The target is a PIN domain-containing protein from Bacillales.

Target sequence: MYRKKGRKRLMLDSNLIKQLIKERSELHLNDPKGYDFWERLTELLSANTLETIEFFEACTEQEAYWLSEIFEDISARVNSRDFIECIKRVDRKYPELQLSKDIRVAEDFMDRT

Starting antibody Fv, with the heavy chain (HC) and light chain (LC) each numbered sequentially: VH: QVQLQESGPGLVKPSETLSLTCTVSGFTFYMYSIHWVRQAPGKGLEWLGDIKRGNRTRYNTPFTSRLTISVDTSKNQFSLKLSSVTAADTAVYYCARAGKPIIDHWGQGTLVTVSS VL: EIVLTQSPDFQSVTPKEKVTITCRASQSIENDLHWYQQKPDQSPKLLIKHASKLESGIPSRFSGSGSGTDFTLTINSLEAEDAATYYCQQDYRVPFTFGQGTKLEIK

In silico complex, binder last:
Amino acid sequence: MYRKKGRKRLMLDSNLIKQLIKERSELHLNDPKGYDFWERLTELLSANTLETIEFFEACTEQEAYWLSEIFEDISARVNSRDFIECIKRVDRKYPELQLSKDIRVAEDFMDRT
Amino acid sequence: QVQLQESGPGLVKPSETLSLTCTVSGFTFYMYSIHWVRQAPGKGLEWLGDIKRGNRTRYNTPFTSRLTISVDTSKNQFSLKLSSVTAADTAVYYCARAGKPIIDHWGQGTLVTVSS
Amino acid sequence: EIVLTQSPDFQSVTPKEKVTITCRASQSIENDLHWYQQKPDQSPKLLIKHASKLESGIPSRFSGSGSGTDFTLTINSLEAEDAATYYCQQDYRVPFTFGQGTKLEIK
């Protein structure tokens, strides 16, 4: 009876995520504002694992490149093998990005109890 | 411009806690990790652990029960604490910066001697 | 844990000669192998990253090759300033590990 209220608040805002990635991509490497984008993107992409996987399945190569910076942060929060397998599929889709190291780091942060 | 500087007491008694600080400048921490590496006199390099944004730490297996790495980002300071030290912990201790995650800058190191 | 075994442990070499140092990993580490130079009483300095990429500011007489388990550092035409200890290091998996070191001295 009450699941309808909670579930509607869990929908991932993919347009906001895409805009944040674009803004991150325009920062200089050492810009301290990078912390704000990493924190905000991590929060948004760690709220619902299924919706996060759906986002990554549809993301562009450029989006995957920038989101690779927070693979480990998402992994530490969601603690999901399904998420790890998802980012492995992203690496296979965009092999020129060479994400295997970022994915290994994300695996290392699973199960940090 | 990129600088890392270790500091702390040069002498620590057995069974006590070794405590070091690494002060950094010339870069913003959020893109990098800070690693601790040590080198016993006349010996090779041993990776101890690292810290990344969000207080995410990794420790070398022999040290997981004794080692704490932490950061105070407002002071650009990183701390290493190693408890229950013995003579085997005598070494030069380095802090180092890594990006993705290649260690590309090292501090000058500080010798810590564990002796009664 | 991934063990890196360097060869040789020590080598005395004549200036202008070619020097080859090898590093063998106990399992595949792809190209996640880096080389460092440490002169006496100094901190290590990055020479080669990702097995073969020369770090900015490092002389071109240094080169690296290999992938998987077998890696080589080459110094073409050794100079006196190259007397140092050389370490390979992997960041493929935690814990990160170093080779035991190769000490080069000038004859």

All structures and binding effects described here are computed, not measured.

## Mutant 1: HC M31G

If we introduce HC M31G, predicted binding holds steady. HC Met31, in CDR-H1, rests against target Leu29 and Trp38, whereas glycine only grazes target Tyr35 and Trp38. The methionine side chain therefore seems to contribute little in this setting. The mutation is not kept.

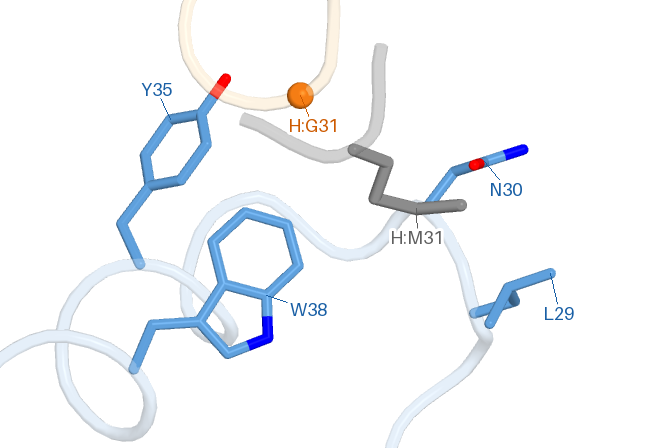
HC M31G near target Leu29, Asn30, Tyr35 and Trp38, with the old side chain in gray, the new one in orange and target residues in blue. Throughout, dashed lines are the polar contacts of just the one model drawn; the text follows the consensus of the predictions, so the two can differ.

## Mutant 2: HC R56F

HC R56F is expected to lower affinity for the target sharply. In the starting design, HC Arg56 of CDR-H2 forms a salt bridge with target Asp73 and lies against target Phe109, although it also sits near the like charge of target Arg77. The mutant cannot be placed reliably on the target, so its contacts are unknown. The salt bridge probably outweighs any repulsion, and the arginine stays.

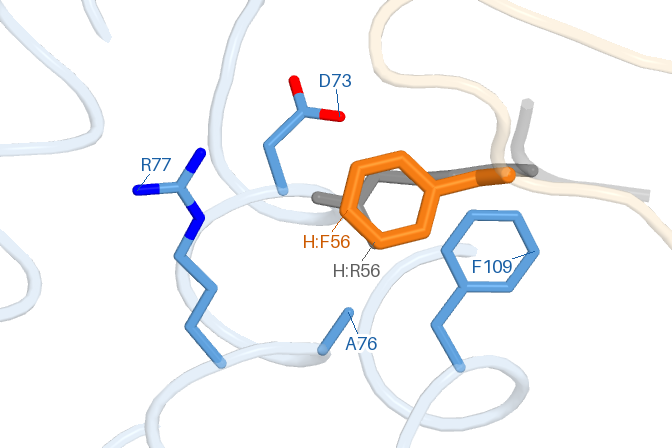
HC R56F with target Asp73, Ala76, Arg77 and Phe109.

## Mutant 3: HC K52R

With HC K52R, the binder is predicted to rank above the starting design. Both residues at this CDR-H2 position pair with target Glu72, and arginine also reaches target Phe109. Nearby, HC Arg53 gains a salt bridge to target Glu72 while leaving target Trp38, and HC Thr28 meets target Tyr35. HC Tyr30 loses contact with target Gly34, and LC Glu30 loses its salt bridge to target Arg104.

The broad guanidinium group may suit this acidic patch better than the compact amine of lysine, although no single contact clearly accounts for the gain. This mutant becomes the best design so far.

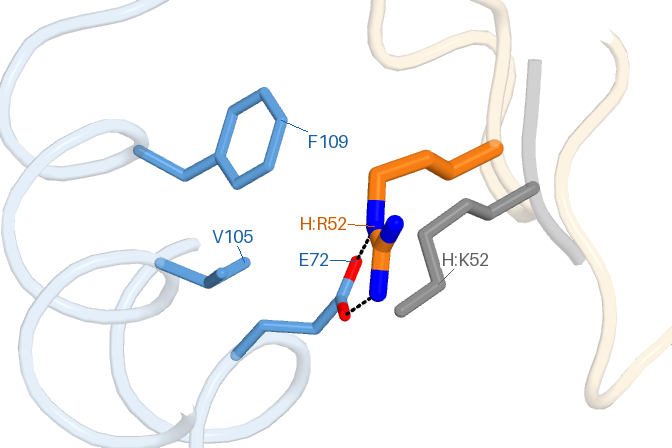
HC K52R with target Glu72, Val105 and Phe109.

## Mutant 4: HC R56Q and LC D91S

In silico, the affinity of the HC R56Q and LC D91S mutant declines steeply relative to the best design so far. Beforehand, HC Arg56 forms salt bridges with target Glu72 and Asp73, and LC Asp91 of CDR-L3 pairs with target Lys101. No dependable model of the mutant complex emerges. Both replacements are polar but neutral, so lost charge pairing is a plausible cause, though their effects cannot be separated. Neither is kept.

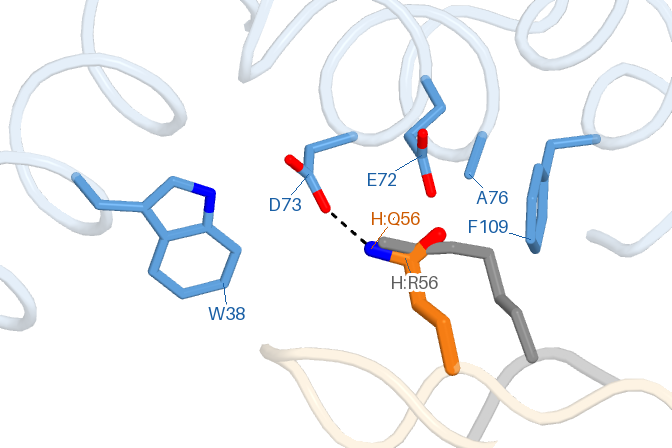
HC R56Q with target Trp38, Glu72, Asp73, Ala76 and Phe109.

## Mutant 5: HC R52G and HC R56N

If we introduce HC R52G and HC R56N, the prediction is much looser binding. Both arginines engage target Glu72 and Phe109, and HC Arg56 also pairs with target Asp73. The bound orientation of the mutant is uncertain. Removing this much positive charge from CDR-H2 presumably leaves the acidic patch poorly matched, and both mutations are dropped.

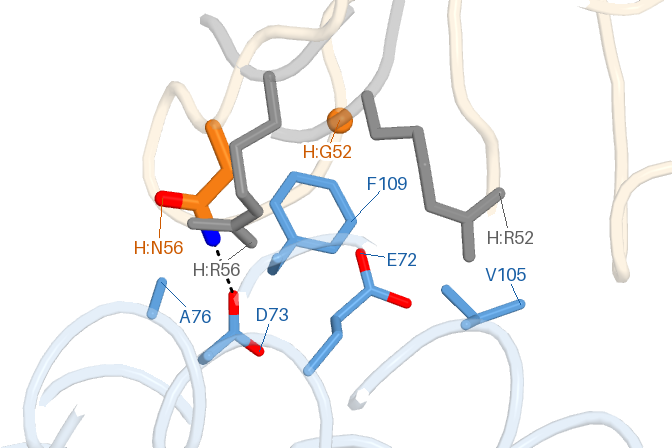
HC R52G and HC R56N with target Glu72, Asp73, Ala76, Val105 and Phe109.

## Mutant 6: HC T28Y and HC R53H

Together, HC T28Y and HC R53H are expected to lower affinity for the target. HC Thr28, in CDR-H1, hydrogen-bonds to the backbone of target Asn30 and touches target Tyr35; tyrosine lies against target Pro32 instead. Histidine at HC position 53 stays beside target Glu72 and Asp73 and hydrogen-bonds to the latter, but it lacks the arginine's salt bridges and its bond to the backbone of target Glu69. HC Tyr30 also loses a backbone hydrogen bond with target Tyr35. Either mutation could be responsible, and neither is carried forward.

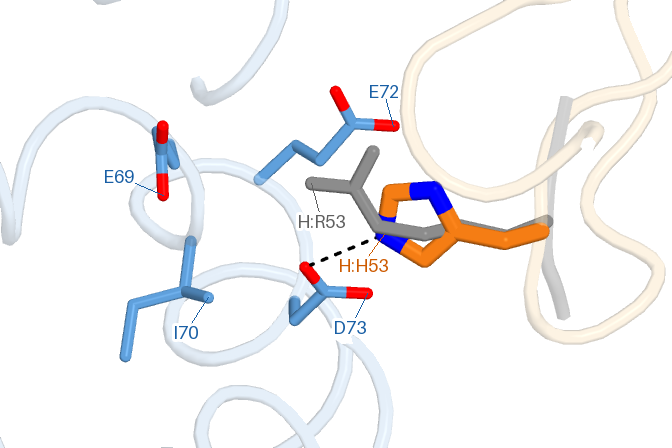
HC R53H with target Glu69, Ile70, Glu72 and Asp73.

## Mutant 7: HC R56H

With HC R56H, the binder is predicted to rank far below the best design so far. Histidine preserves the contact with target Phe109 but gives up the salt bridges to target Glu72 and Asp73. HC Thr28 and Tyr30 also lose interactions with target Tyr35, while HC Arg53 regains target Trp38. A shorter, mostly neutral ring apparently cannot stand in for a long cation beside these carboxylates. HC Arg56 is retained.

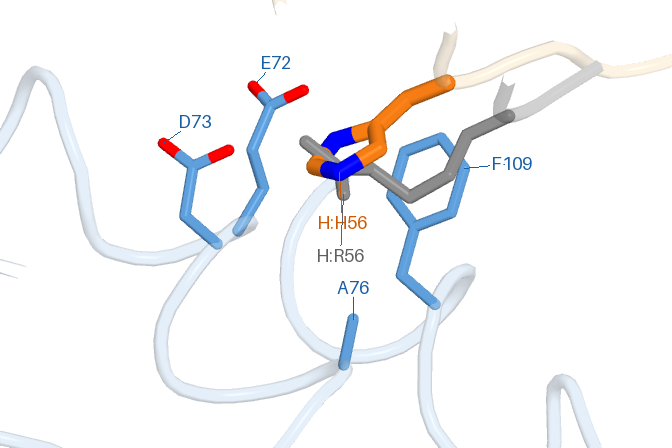
HC R56H with target Glu72, Asp73, Ala76 and Phe109.

## Mutant 8: HC P101D and LC E30D

In silico, the affinity of the HC P101D and LC E30D mutant improves over the best design so far. In CDR-H3, HC Pro101 simply rests against target Lys101, whereas aspartate keeps that contact and adds a salt bridge. In CDR-L1, LC Glu30 hydrogen-bonds to target Ser100, while the shorter aspartate only brushes target Arg104.

Around target Lys101, LC Asp91 gains a backbone hydrogen bond and LC Asp32 loses its salt bridge. HC Arg52 also packs less closely with target Glu72. The rearrangement around the lysine may underlie the gain, but neither mutation can be credited alone. Both are carried forward.

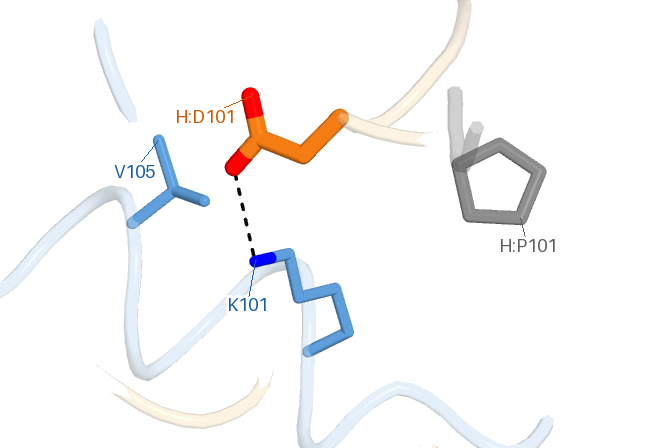
HC P101D with target Lys101 and Val105, the previous binder superimposed on the new pose.

## Mutant 9: HC D101Q

If we introduce HC D101Q, modelled binding stays about the same. Glutamine gives up the salt bridge to target Lys101 but lies against both that residue and target Val105. LC Asp32 recovers its salt bridge to the lysine as LC Asp91 loses its backbone bond, and packing shifts around HC Arg52 and Arg58. A charge at HC position 101 thus appears dispensable, perhaps because the light chain can supply another partner for the lysine. HC Asp101 stays.

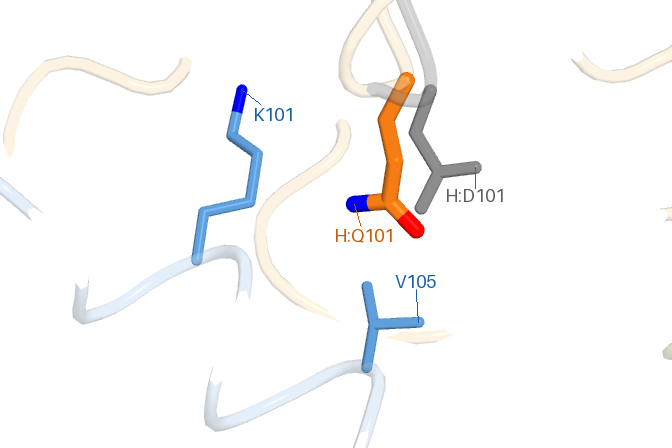
HC D101Q with target Lys101 and Val105.

## Mutant 10: HC R58Y

HC R58Y is expected to lower affinity for the target greatly. HC Arg58, in CDR-H2, forms a salt bridge with target Asp108 and lies along target Phe109, while tyrosine makes no consistent contact with the target. Losing both the charge pair and the packing probably explains the drop, and the mutation is discarded.

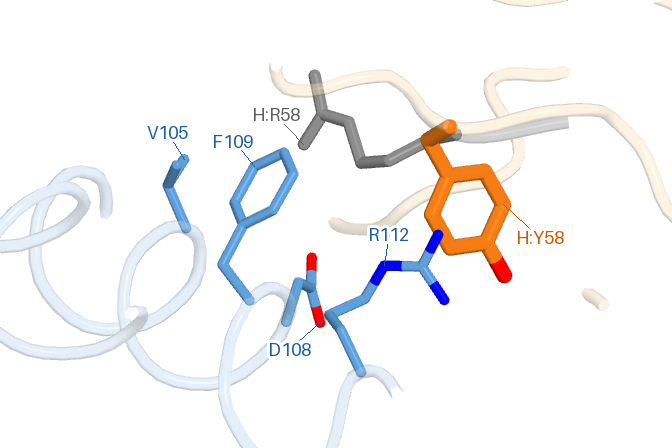
HC R58Y with target Val105, Asp108, Phe109 and Arg112.

## Mutant 11: HC Y30V and HC R53N

With HC Y30V and HC R53N, the binder is predicted to rank far below the best design so far. HC Tyr30, in CDR-H1, contacts target Tyr35 and Trp38 and hydrogen-bonds to target Asp73; valine touches target Pro32 and Trp38. Asparagine at HC position 53 settles against target Tyr35 and Trp38, without the arginine's bonds to target Glu69, Glu72 and Asp73. As in mutant 6, lost salt bridges from HC Arg53 are a reasonable explanation, but the accompanying mutation prevents a firm assignment. Neither is kept.

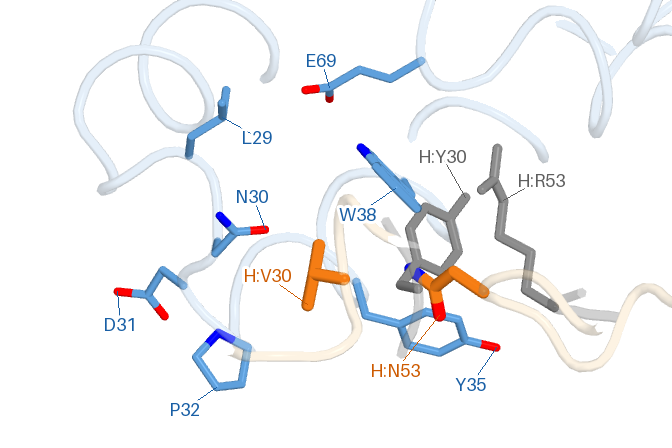
HC Y30V and HC R53N with target Leu29, Asn30, Asp31, Pro32, Tyr35, Trp38 and Glu69.

## Mutant 12: HC R58G and LC D91G

In silico, the affinity of the HC R58G and LC D91G mutant falls far short of the best design so far. Glycine removes the HC side chain that engages target Asp108 and Phe109, as well as the LC carboxylate near target Lys101. The modelled complex is too uncertain to show new contacts. Lost charges and added backbone flexibility could both contribute, and the pair is set aside.

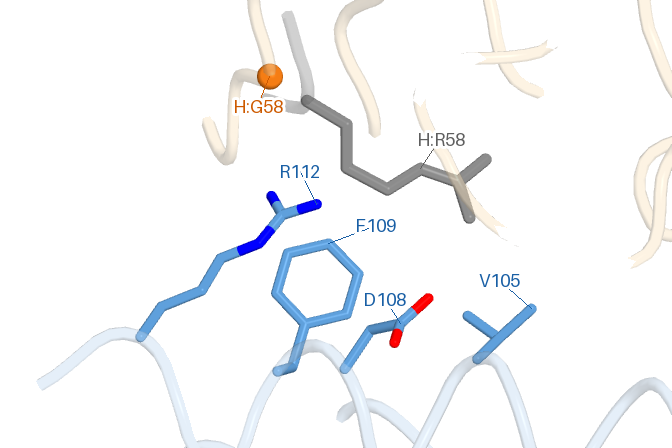
HC R58G with target Val105, Asp108, Phe109 and Arg112.

## Mutant 13: HC Y30Q

If we introduce HC Y30Q, the prediction is tighter binding. Glutamine still lies against target Tyr35, but the backbone hydrogen bond to that residue is gone, as are the tyrosine's contact with target Trp38 and its hydrogen bond to target Asp73. In exchange, the neighboring HC Met31 gains packing against target Pro32, Gly34 and Tyr35. Replacing the bulky ring may let CDR-H1 settle more closely onto this surface, so that the benefit arises at the adjacent residue. The mutation is carried forward.

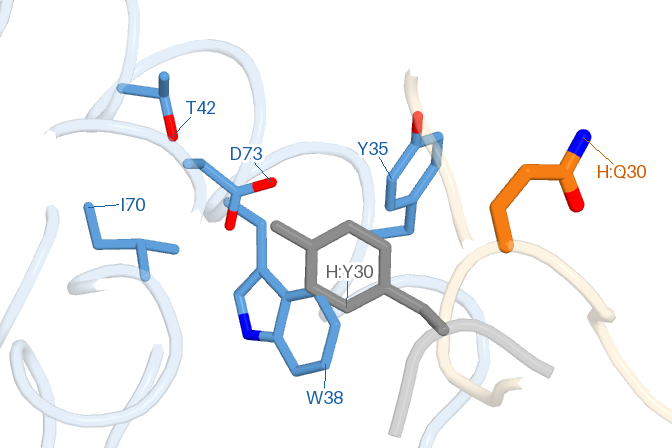
HC Y30Q with target Tyr35, Trp38, Thr42, Ile70 and Asp73.

## Mutant 14: HC R58F

HC R58F is expected to reduce affinity for the target by a large margin. Phenylalanine maintains contact with target Phe109 but cannot replace the salt bridge to target Asp108. HC Asp101 also loses its hold on target Lys101. Hydrophobic contact alone seems insufficient here, and HC Arg58 stays.

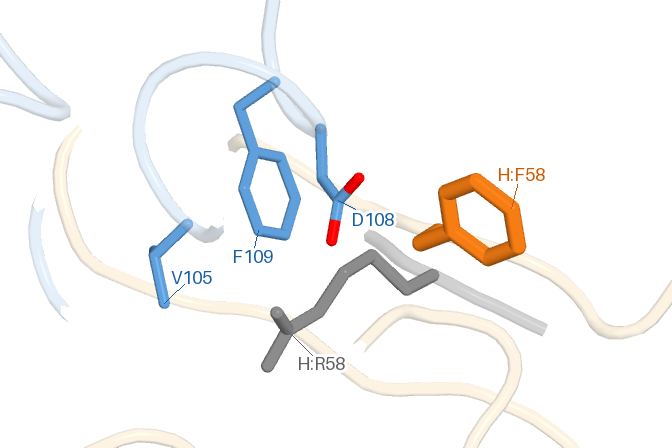
HC R58F with target Val105, Asp108 and Phe109.

## Mutant 15: HC R52K

With HC R52K, a return to the starting residue, the binder is predicted to rank below the best design so far. Like arginine, lysine here pairs with target Glu72 and touches target Phe109, so its own contacts do not explain the decline. However, HC Arg53 loses the packing against target Glu72 that it gained in mutant 3, suggesting that HC Arg52 helps position its neighbor. The arginine is retained.

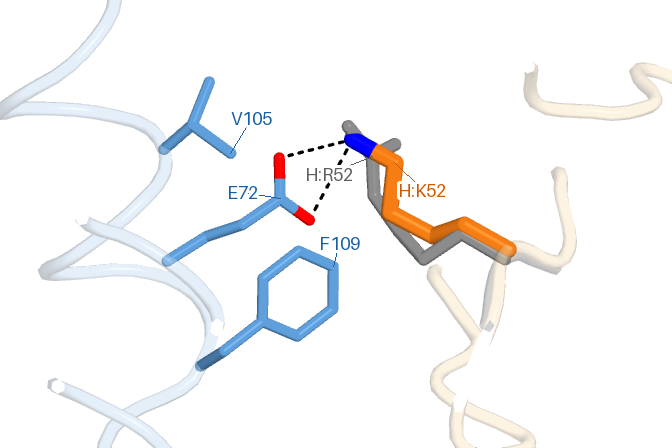
HC R52K with target Glu72, Val105 and Phe109.

## Mutant 16: HC R58W

In silico, the affinity of the HC R58W mutant drops sharply relative to the best design so far. Tryptophan lies against target Asp108 and Arg112, but it forms no salt bridge and leaves target Phe109. HC Asp101 again disengages from target Lys101. Tyrosine, phenylalanine and tryptophan all fare poorly here, which points to a need for positive charge more than bulk. The mutation is not kept.

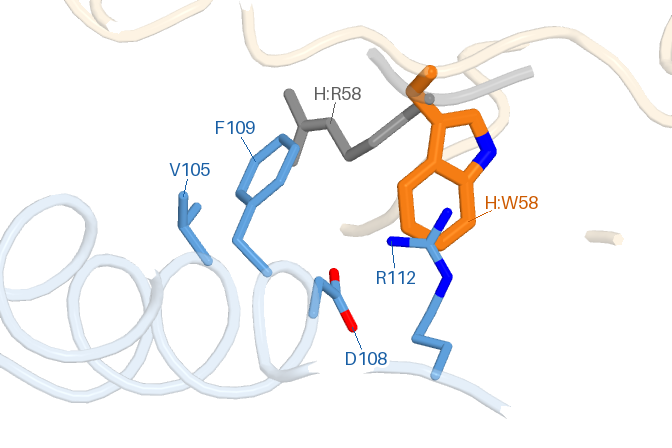
HC R58W with target Val105, Asp108, Phe109 and Arg112.

## Mutant 17: HC R52D and LC R93H

If we introduce HC R52D and LC R93H, computed binding becomes much looser. HC Arg52 pairs with target Glu72 and touches target Phe109, whereas LC Arg93 of CDR-L3 only skims target Arg104. The mutant has no well-defined bound structure. Placing a carboxylate opposite target Glu72 is the more plausible cause, although the two mutations are not tested separately. Both are dropped.

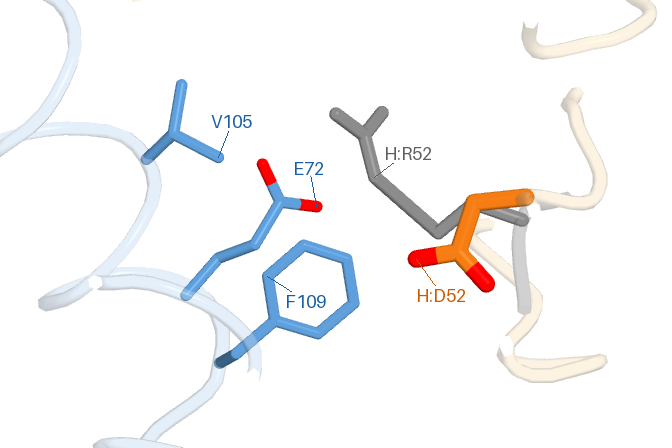
HC R52D with target Glu72, Val105 and Phe109.

## Mutant 18: HC R56T

HC R56T is expected to lower affinity for the target. Threonine still touches target Phe109, but it loses the salt bridges to target Glu72 and Asp73 and the contact with target Ala76. This agrees with the apparent preference for a long, positive side chain here. The contacts do not explain why the penalty is milder than for histidine, which is tested in an earlier design. HC Arg56 is retained.

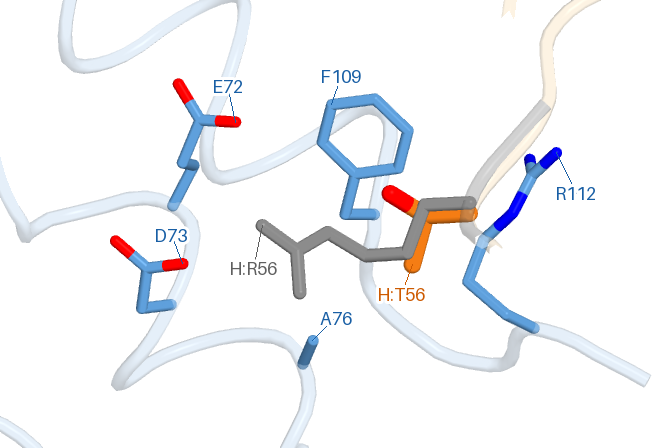
HC R56T with target Glu72, Asp73, Ala76, Phe109 and Arg112.

## Final design and target preferences

The best design overall is mutant 13, which carries HC Y30Q, HC K52R, HC P101D and LC E30D. It is predicted to bind far better than the starting design, and its interface is modelled with confidence.

Final sequence: VH: QVQLQESGPGLVKPSETLSLTCTVSGFTFQMYSIHWVRQAPGKGLEWLGDIRRGNRTRYNTPFTSRLTISVDTSKNQFSLKLSSVTAADTAVYYCARAGKDIIDHWGQGTLVTVSS VL: EIVLTQSPDFQSVTPKEKVTITCRASQSIDNDLHWYQQKPDQSPKLLIKHASKLESGIPSRFSGSGSGTDFTLTINSLEAEDAATYYCQQDYRVPFTFGQGTKLEIK

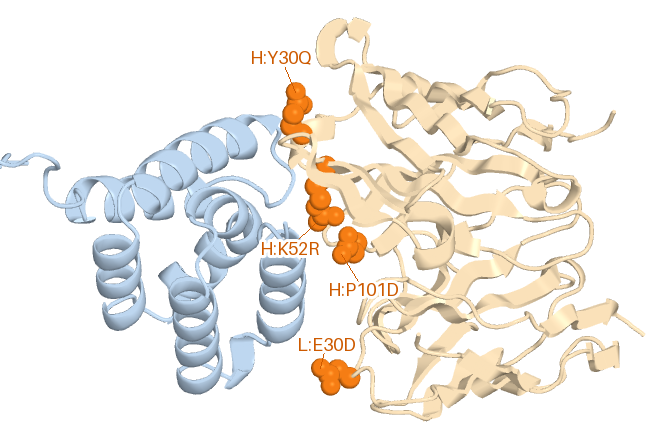
The whole final complex, with the target in pale blue, the binder in pale orange and side chains that differ from the start as orange spheres.

Above all, the predictions favor an arginine-rich CDR-H2. HC Arg52, Arg53 and Arg56 meet the acidic patch formed by target Glu72 and Asp73, and HC Arg58 pairs with target Asp108. All but HC Arg53 also lie against target Phe109. Single mutations support arginine at HC positions 52, 56 and 58, even over lysine at 52, while the evidence for HC Arg53 comes only from paired mutations.

Opposite the target's basic residues, the favored design is acidic. HC Asp101 and LC Asp91 pair with target Lys101, and LC Asp32 pairs with target Arg104, which LC Tyr92 also contacts. HC Lys100 adds a salt bridge to the nearby target Asp102. Neutral glutamine serves about as well as aspartate at HC position 101.

CDR-H1 covers target Pro32, Gly34, Tyr35 and Trp38. Here the predictions prefer glutamine to tyrosine at HC position 30. HC Met31 supplies much of the final packing, although its side chain appears dispensable in the starting design.

The predictions disfavor aromatic or shorter neutral replacements for HC Arg56 and aromatic replacements for HC Arg58, even when contact with target Phe109 survives. They likewise disfavor every tested pair of mutations that removes a positive charge from CDR-H2.